The target is a bacterial VapC family toxin from a type II toxin-antitoxin system.

Target sequence: MGQDRHHPPGHPLGAPPRAPGVSPIVIDASVAATWVLDDESDPRAEETLHLLEEVPGVVPQLWHFEIRNILLVAWRRGRISPRGLAERVAALGGLPLRTDTEPDLAAALDLAARHGLSFYDGLYLEVAHRLRAALASLDEALVRAARAEGIPVQGDR

Starting binder sequence: MEKIIEVSFDELEKLGKPLGLYKEGNDYYVKVLDKDGNIVHAKLKSLFMVYYLQYVFGLKLIER

Structure prediction before any mutation:
């Protein structure tokens, strides 16, 4: 094989790369927020956490920034105890997640523009599309965009 | 088994020093040495707390 696959003009998301063996699940910050905040709960998010015992979890680098900001804001507002911020941040390291560090930024931007999403939401779609992964999210706009792109949504059926 | 209290993440922090982690049926429990020196068992609200106890305290999950 001499040349890489050619992506036609006007279709920034060509056929996704062949997935390595096991289809992962991409997790957005809305799902993880329910795990780390005592005052939030959602059955879809709990189901996702249990699936991580058997299914590889993947997050973009952005997720690490988002979840820490969520925790910081919650701590400032008294939703978690004074010591609870550091303990919860430490606990994130125990989650069985892999961090994706090589997003296609042009593809992410196109996805965001097509669906009226933030660029950050586009990153979640790009990772899920490129890895042929399902998306786990409690964000209705992101979920609608994933469905429109043919990205499986965790909990659909 | 008289009074198994279900605890949130913040309540776990206040309970004491985690000593053991086990599963019974579909539920997860922590064994804790409280600040009074008593052994207390509590039910964990979420699987996230199991990952926390394993990662931060090095506890092994014992299945029953």
């Amino acid at each position: 094989m001499g040349q890489d696959r050619h992506h036609p003009p006007g279709h920034p998301l060509g056929a996704p790369p062949r997935a390595p063996g096991v289809s992962p699940i991409v997790i957005d910050a809305s799902v993880a927020a329910t795990w780390v905040l005592d005052d939030e709960s959602d059955p879809r998010a709990e189901e996702t956490l249990h699936l991580l015992e058997e299914v590889p979890g993947v997050v973009p680098q952005l997720w690490h920034f988002e979840i820490r900001n969520i925790l910081l804001v919650a701590w400032r507002r008294g939703r978690i105890s004074p010591r609870g911020l550091a303990e919860r941040v430490a606990a994130l390291g125990g989650l069985p997640l892999r961090t994706d560090t090589e997003p296609d930024l042009a593809a992410a931007l196109d996805l965001a523009a097509r669906h009226g999403l933030s660029f950050y939401d586009g990153l979640y779609l790009e990772v899920a599309h490129r890895l042929r992964a399902a998306l786990a999210s409690l964000d209705e706009a992101l979920v609608r965009a994933a469905r429109a792109e043919g990205i499986p949504v965790q909990g659909d059926r | 088994m008289e009074k198994i209290i279900e605890v949130s993440f913040d309540e776990l922090e206040k309970l004491g020093k985690p000593l053991g982690l086990y599963k019974e049926g579909n539920d997860y429990y922590v064994k804790v040495l409280d600040k009074d020196g008593n052994i207390v068992h509590a039910k964990l609200k979420s699987l996230f707390m199991v990952y926390y106890l394993q990662y931060v305290f090095g506890l092994k999950l014992i299945e029953r």

All structures and effects of sequence changes described here are computed predictions, not measurements.

## Step 1: S46K

Should the binder replacement S46K be avoided? No, it boosts predicted binding. The binder's loop residue Ser46 only grazes target Glu46, whereas lysine hydrogen-bonds to the target backbone at Thr34, Leu37 and Glu40 and rests against Asp38. Its long, positive side chain probably reaches carbonyl oxygens that serine cannot. This design becomes the running best.

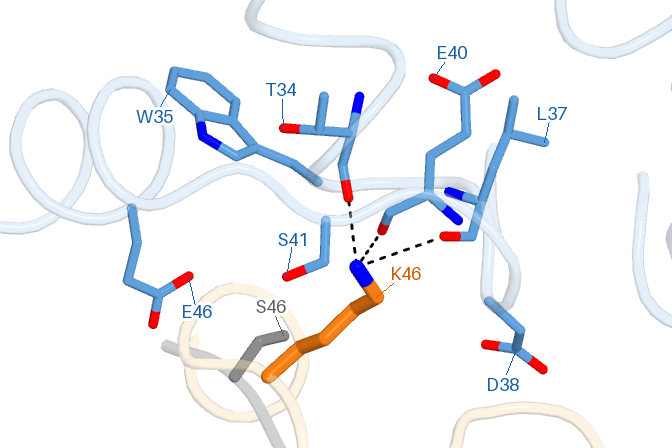
S46K, with the old side chain in gray, the new one in orange, and target residues including Thr34, Leu37, Asp38 and Glu40 in blue. Each close-up shows one of several predicted models, with close polar atoms joined by dashes; the text counts only contacts that most of the models share.

## Step 2: E6R

With E6R, does the binder become less sticky toward the target? No, it is predicted to be about equally sticky. Neither glutamate nor arginine makes lasting contact with the target from this loop position, which may be why reversing the charge matters little. The running best keeps Glu6.

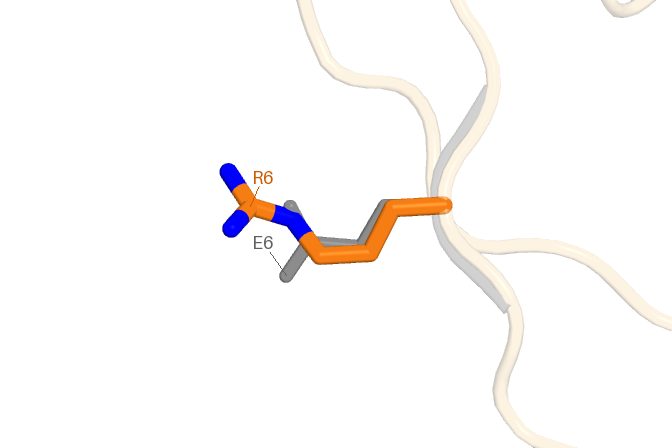
E6R, with no target residue close enough to be drawn.

## Step 3: F48E

Is F48E deleterious to binding? Yes, severely so in the prediction. Phe48, on the binder's second helix, nestles among target Trp35, Val36, Ala91, Leu92 and Leu95. The glutamate variant cannot be placed reliably, so its contacts are unknown, but burying a charge in this nonpolar patch is probably costly. Phe48 stays.

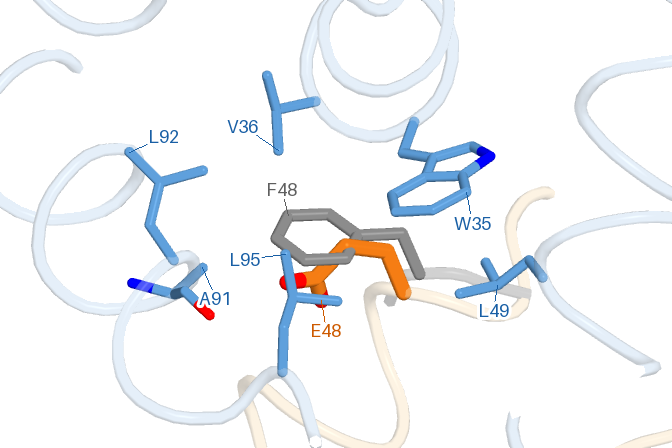
F48E beside target Trp35, Val36, Ala91 and Leu95.

## Step 4: K46R and F48W

After K46R and F48W, does the binder attach better than before? No, it is expected to attach less well. Binder Arg46 keeps lysine's backbone bonds and adds a salt bridge to target Glu46. Binder Trp48 bonds to the backbone of target Trp35 but loses Leu92 and Leu95. The larger ring may fit poorly, though neither replacement can be blamed alone. Both are dropped.

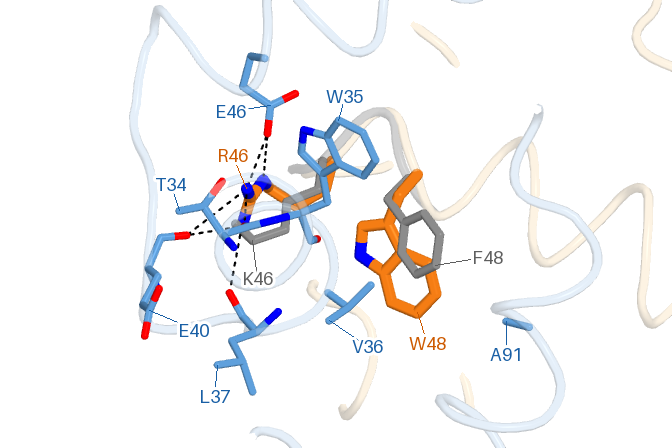
K46R and F48W near target Thr34, Trp35, Glu46 and Ala91.

## Step 5: F48P

Does F48P leave binding intact? No, it greatly impairs predicted binding, and no trustworthy arrangement of the complex emerges. Proline removes the ring that lies against target Trp35 and its nonpolar neighbors, and it may also distort the binder's helix. The running best is unchanged.

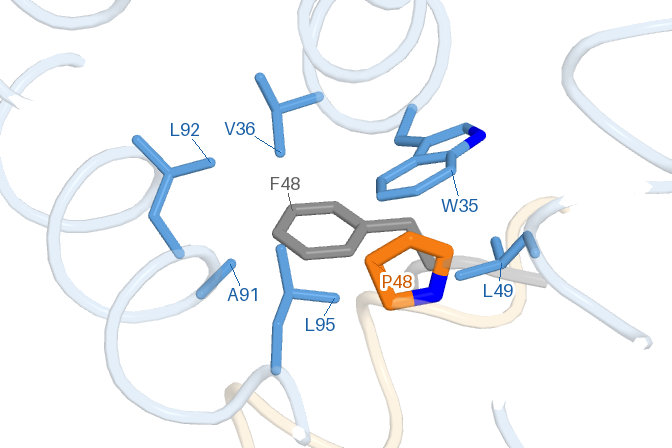
F48P beside target Trp35, Val36, Leu92 and Leu95.

## Step 6: V56K and L59A

Is the variant with V56K and L59A a weaker or stronger partner? Weaker, the prediction suggests. On the binder's second helix, position 56 trades nonpolar contact with target Ala90 and Ala91 for a salt bridge to Glu87. Binder loop residue 59 has no stable target contact in either form, though shrinking it could affect the fold. Their effects cannot be separated, and neither is kept.

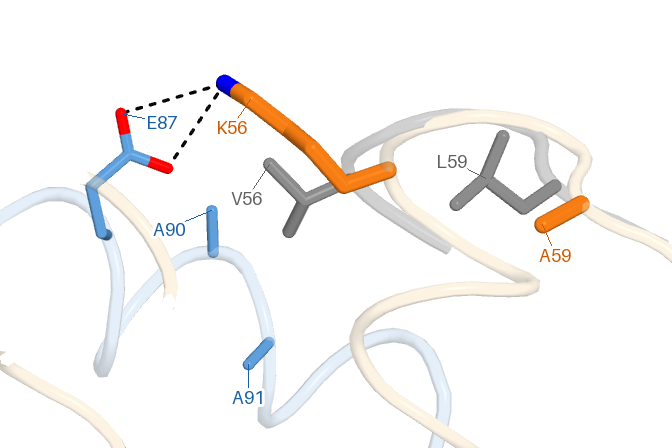
V56K and L59A, with target Glu87, Ala90 and Ala91.

## Step 7: Y55L

Should Y55L be avoided? Yes, computed binding drops. Tyr55, on the binder's second helix, covers target Ala90, Gly93 and Gly94, while leucine touches only Ala91. Glycines leave the backbone exposed, and a branched, wholly nonpolar side chain may suit that surface poorly. Tyr55 stays.

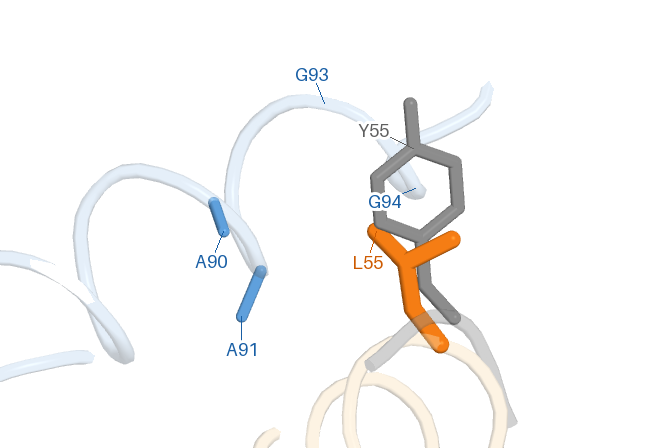
Y55L beside target Ala90, Ala91, Gly93 and Gly94.

## Step 8: Y55H

Does Y55H make the binder less sticky? No, its modelled grip is about the same. Histidine gives up target Ala90 but still lies over Gly93 and Gly94, suggesting that reaching the glycines matters more. With no clear gain, the running best stands.

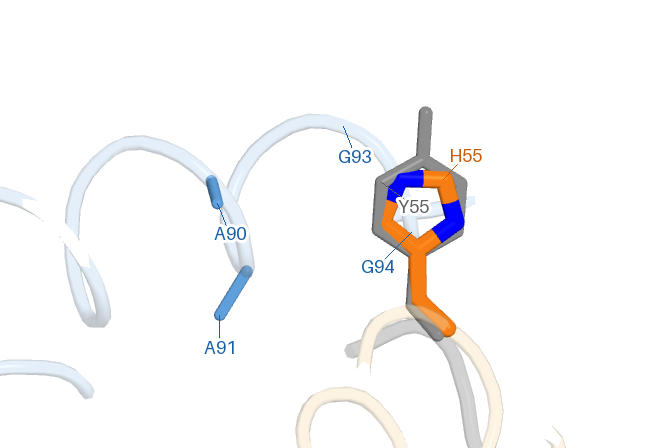
Y55H beside target Ala90, Ala91, Gly93 and Gly94.

## Step 9: F9M

Is F9M deleterious to binding? No, it is predicted to be advantageous. On the binder's first helix, Met9 keeps the backbone hydrogen bond to target Asp38 and the contact with Arg88, but no longer presses against Asp38. A flexible chain may fit more easily than a ring, although no new contact explains the gain. Met9 joins the running best.

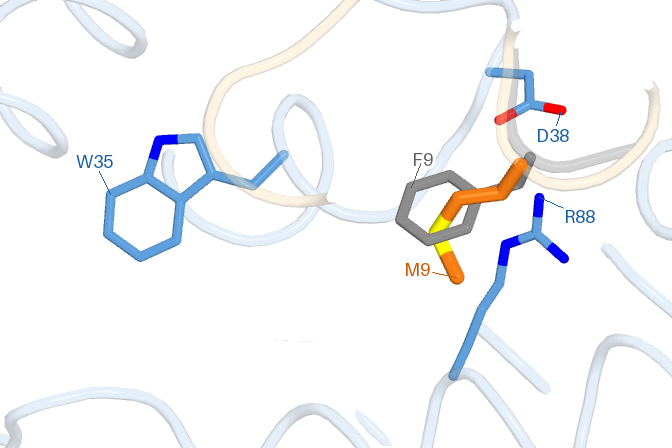
F9M near target Trp35, Asp38 and Arg88.

## Step 10: Y51K

After Y51K, does the binder attach better? No, it attaches less well in the prediction. Tyr51, on the binder's second helix, leans on target Leu49, Leu95 and Pro96. Lysine exchanges these for a salt bridge to target Glu53, which apparently cannot repay the lost nonpolar packing. Tyr51 is retained.

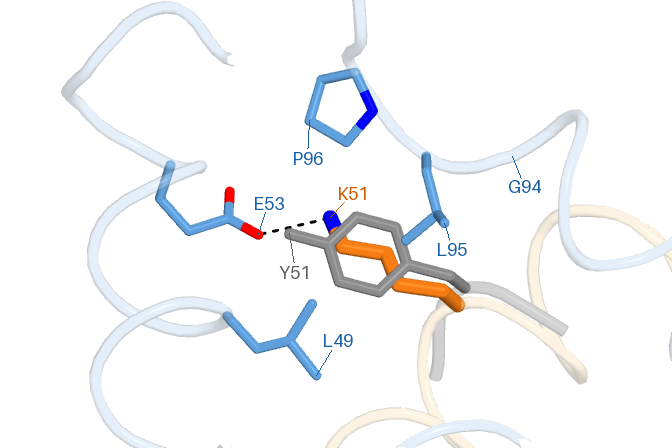
Y51K near target Leu49, Glu53, Leu95 and Pro96.

## Step 11: K46F

Does K46F leave binding intact? No, modelled binding falls sharply. Phenylalanine touches target Asp38, but its side chain cannot donate hydrogen bonds to the backbone of Thr34, Leu37 and Glu40. This supports the idea that binder Lys46, which stays, contributes through those bonds more than through bulk.

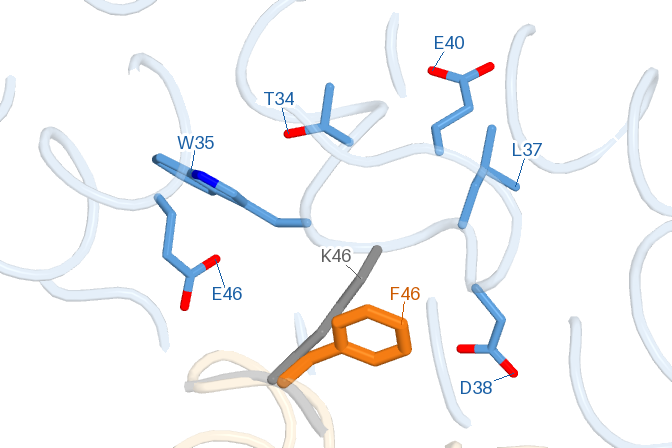
K46F near target Thr34, Leu37, Asp38 and Glu40.

## Step 12: L47Y

Is the L47Y variant a weaker or stronger partner? Apparently neither, as computed. On the binder's second helix, tyrosine preserves leucine's contacts with target Leu49 and His50, adding a hydrogen bond to Glu53 and a backbone bond to Glu46. These may merely replace bonds to water. The running best keeps Leu47.

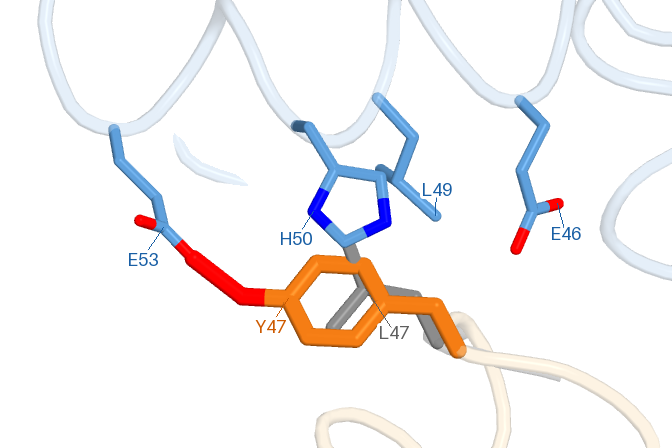
L47Y beside target Glu46, Leu49, His50 and Glu53.

## Step 13: F48Y

Should F48Y be avoided? Yes, predicted binding drops. Tyrosine hydrogen-bonds to target Asp38 and loses Leu95, while binder Ser8 and the backbone of binder Asp10 lose their own bonds to that aspartate. The added hydroxyl seems to disturb an existing network, so Phe48 remains.

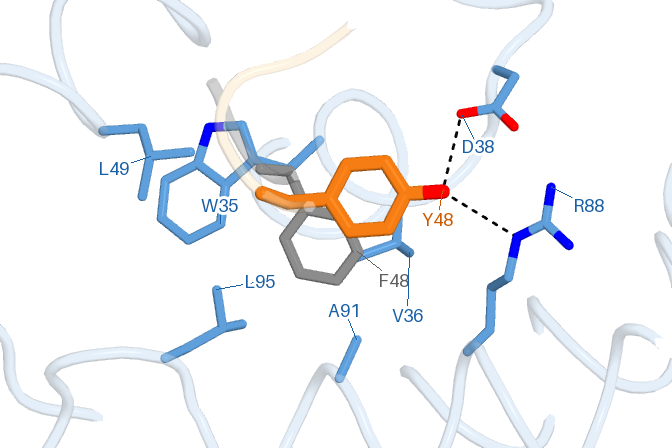
F48Y near target Trp35, Val36, Asp38 and Leu95.

## Step 14: Y51F and V56A

With Y51F and V56A, is the binder less sticky? No, it is expected to stick about as well. Binder Phe51 retains target Leu49, Leu95 and Pro96 and adds Gly94, while binder Ala56 leaves target Ala90 and Ala91 for Glu87. The tyrosine hydroxyl looks dispensable, though the replacements could offset each other. Neither is carried forward.

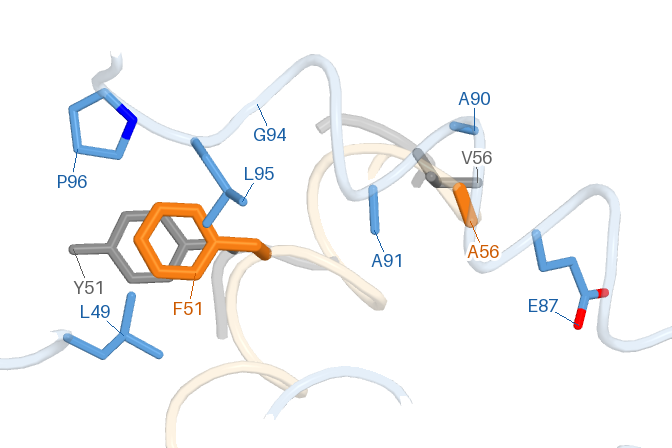
Y51F and V56A near target Leu49, Glu87, Ala91 and Pro96.

## Step 15: M9Y

Is M9Y deleterious to binding? Yes, according to the prediction. Tyrosine adds contacts with target Trp35, Val36 and Asp38, including a bond to the Trp35 backbone, but binder Tyr51 loses target Leu95 and Pro96. Accommodating the ring may shift the binder at the expense of packing elsewhere. Met9 stays.

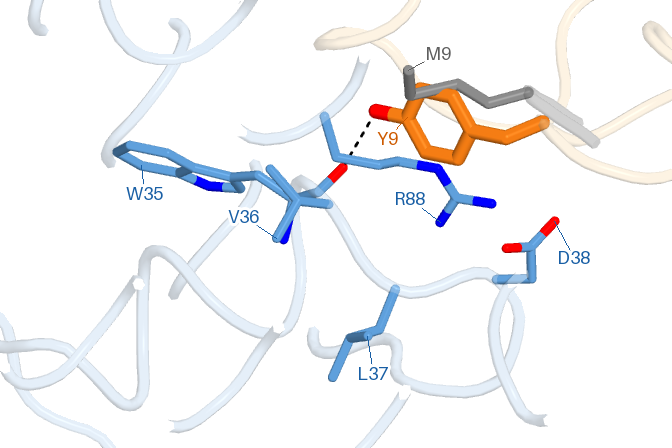
M9Y near target Trp35, Val36, Asp38 and Arg88.

## Step 16: E13W

Does the binder attach better after E13W? No, its computed attachment is weaker. Glu13, on the binder's first helix, hydrogen-bonds to target Ser81. Tryptophan instead lies against target Arg83, Gly84 and Glu87, and binder Asp10 also loses a bond to that serine. The added surface apparently fails to compensate, and Glu13 is kept.

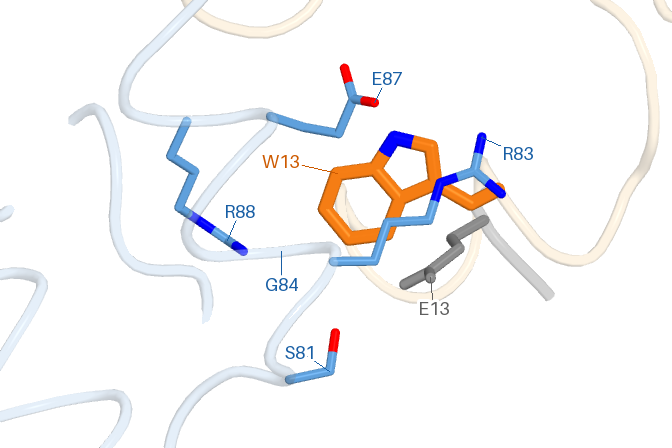
E13W beside target Ser81, Arg83, Gly84 and Glu87.

## Step 17: D10S and K46N

Do D10S and K46N leave binding intact? No, they are predicted to impair it severely. On the binder's first helix, Ser10 hydrogen-bonds to target Asp38 and Arg88 but lacks aspartate's salt bridge to Arg88 and bonds to Ser81. Binder Asn46 merely brushes target Trp35, losing lysine's backbone bonds. Earlier steps make that loss a likely cause, but serine's share is unknown. Both are discarded.

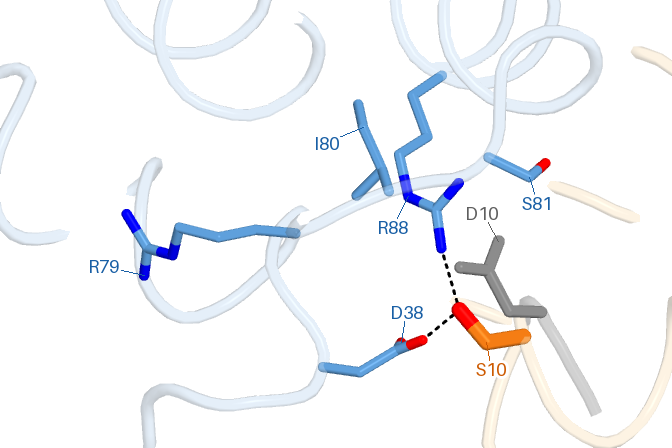
D10S near target Asp38, Ser81 and Arg88.

## Step 18: D10N and Y55E

Is the variant with D10N and Y55E a weaker or stronger partner? Stronger, it appears from the prediction. Binder Asn10 removes a negative charge beside target Asp38 and hydrogen-bonds to Asp38, Arg88 and the backbone of Arg79, giving up the salt bridge and the Ser81 bonds. Binder Glu55 keeps target Gly94 and trades Ala90 and Gly93 for Ala91. Relief of repulsion is plausible, but neither replacement is tested alone. Both enter the running best.

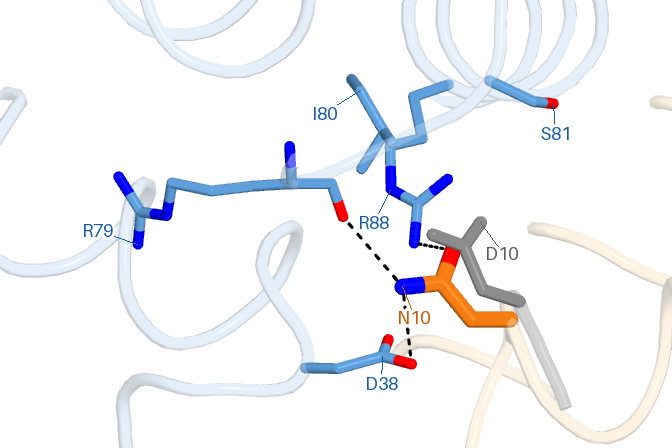
D10N near target Asp38, Arg79, Ser81 and Arg88.

## The resulting design

The best design overall carries S46K, F9M, D10N and Y55E. Its predicted binding is far better than that of the starting binder, and its interface is modelled with confidence.

Final binder sequence: MEKIIEVSMNELEKLGKPLGLYKEGNDYYVKVLDKDGNIVHAKLKKLFMVYYLQEVFGLKLIER

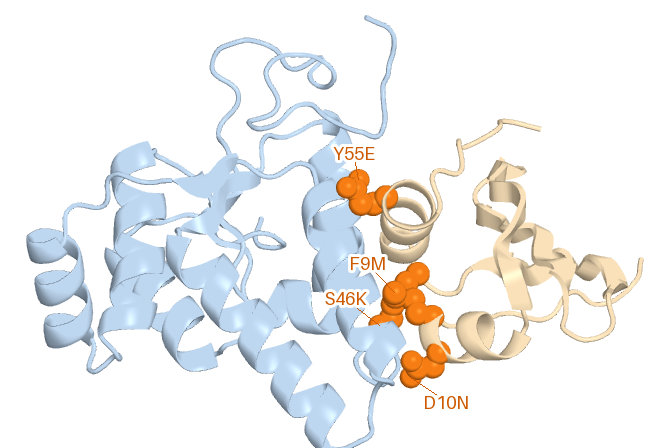
The whole final complex, with the target in pale blue, the binder in pale orange and side chains that differ from the start as orange spheres.

What does this target want from a binder? The predictions favor a nonpolar center: phenylalanine at binder position 48 against target Trp35, Val36, Ala91 and Leu95, and an aromatic ring at 51 against target Leu49 and Pro96. Binder Leu47, Tyr52 and Val56 extend this surface, though Tyr52 is never varied. Position 55 appears to accept several side chains that reach target Gly94.

Around that center, the predictions favor well-placed hydrogen bonds. Binder Lys46 reaches the target backbone at Thr34, Leu37 and Glu40, and binder Glu13 holds target Ser81. Target Asp38 is met by binder Ser8, the backbone of a flexible Met9, and a neutral Asn10, whose support comes only in combination with Glu55.

The predictions argue most strongly against glutamate or proline at binder position 48 and against losing the backbone bonds made from 46. They also disfavor tyrosine at 9 or 48, tryptophan at 13, leucine at 55, and exchanging the nonpolar packing at 51 for a salt bridge.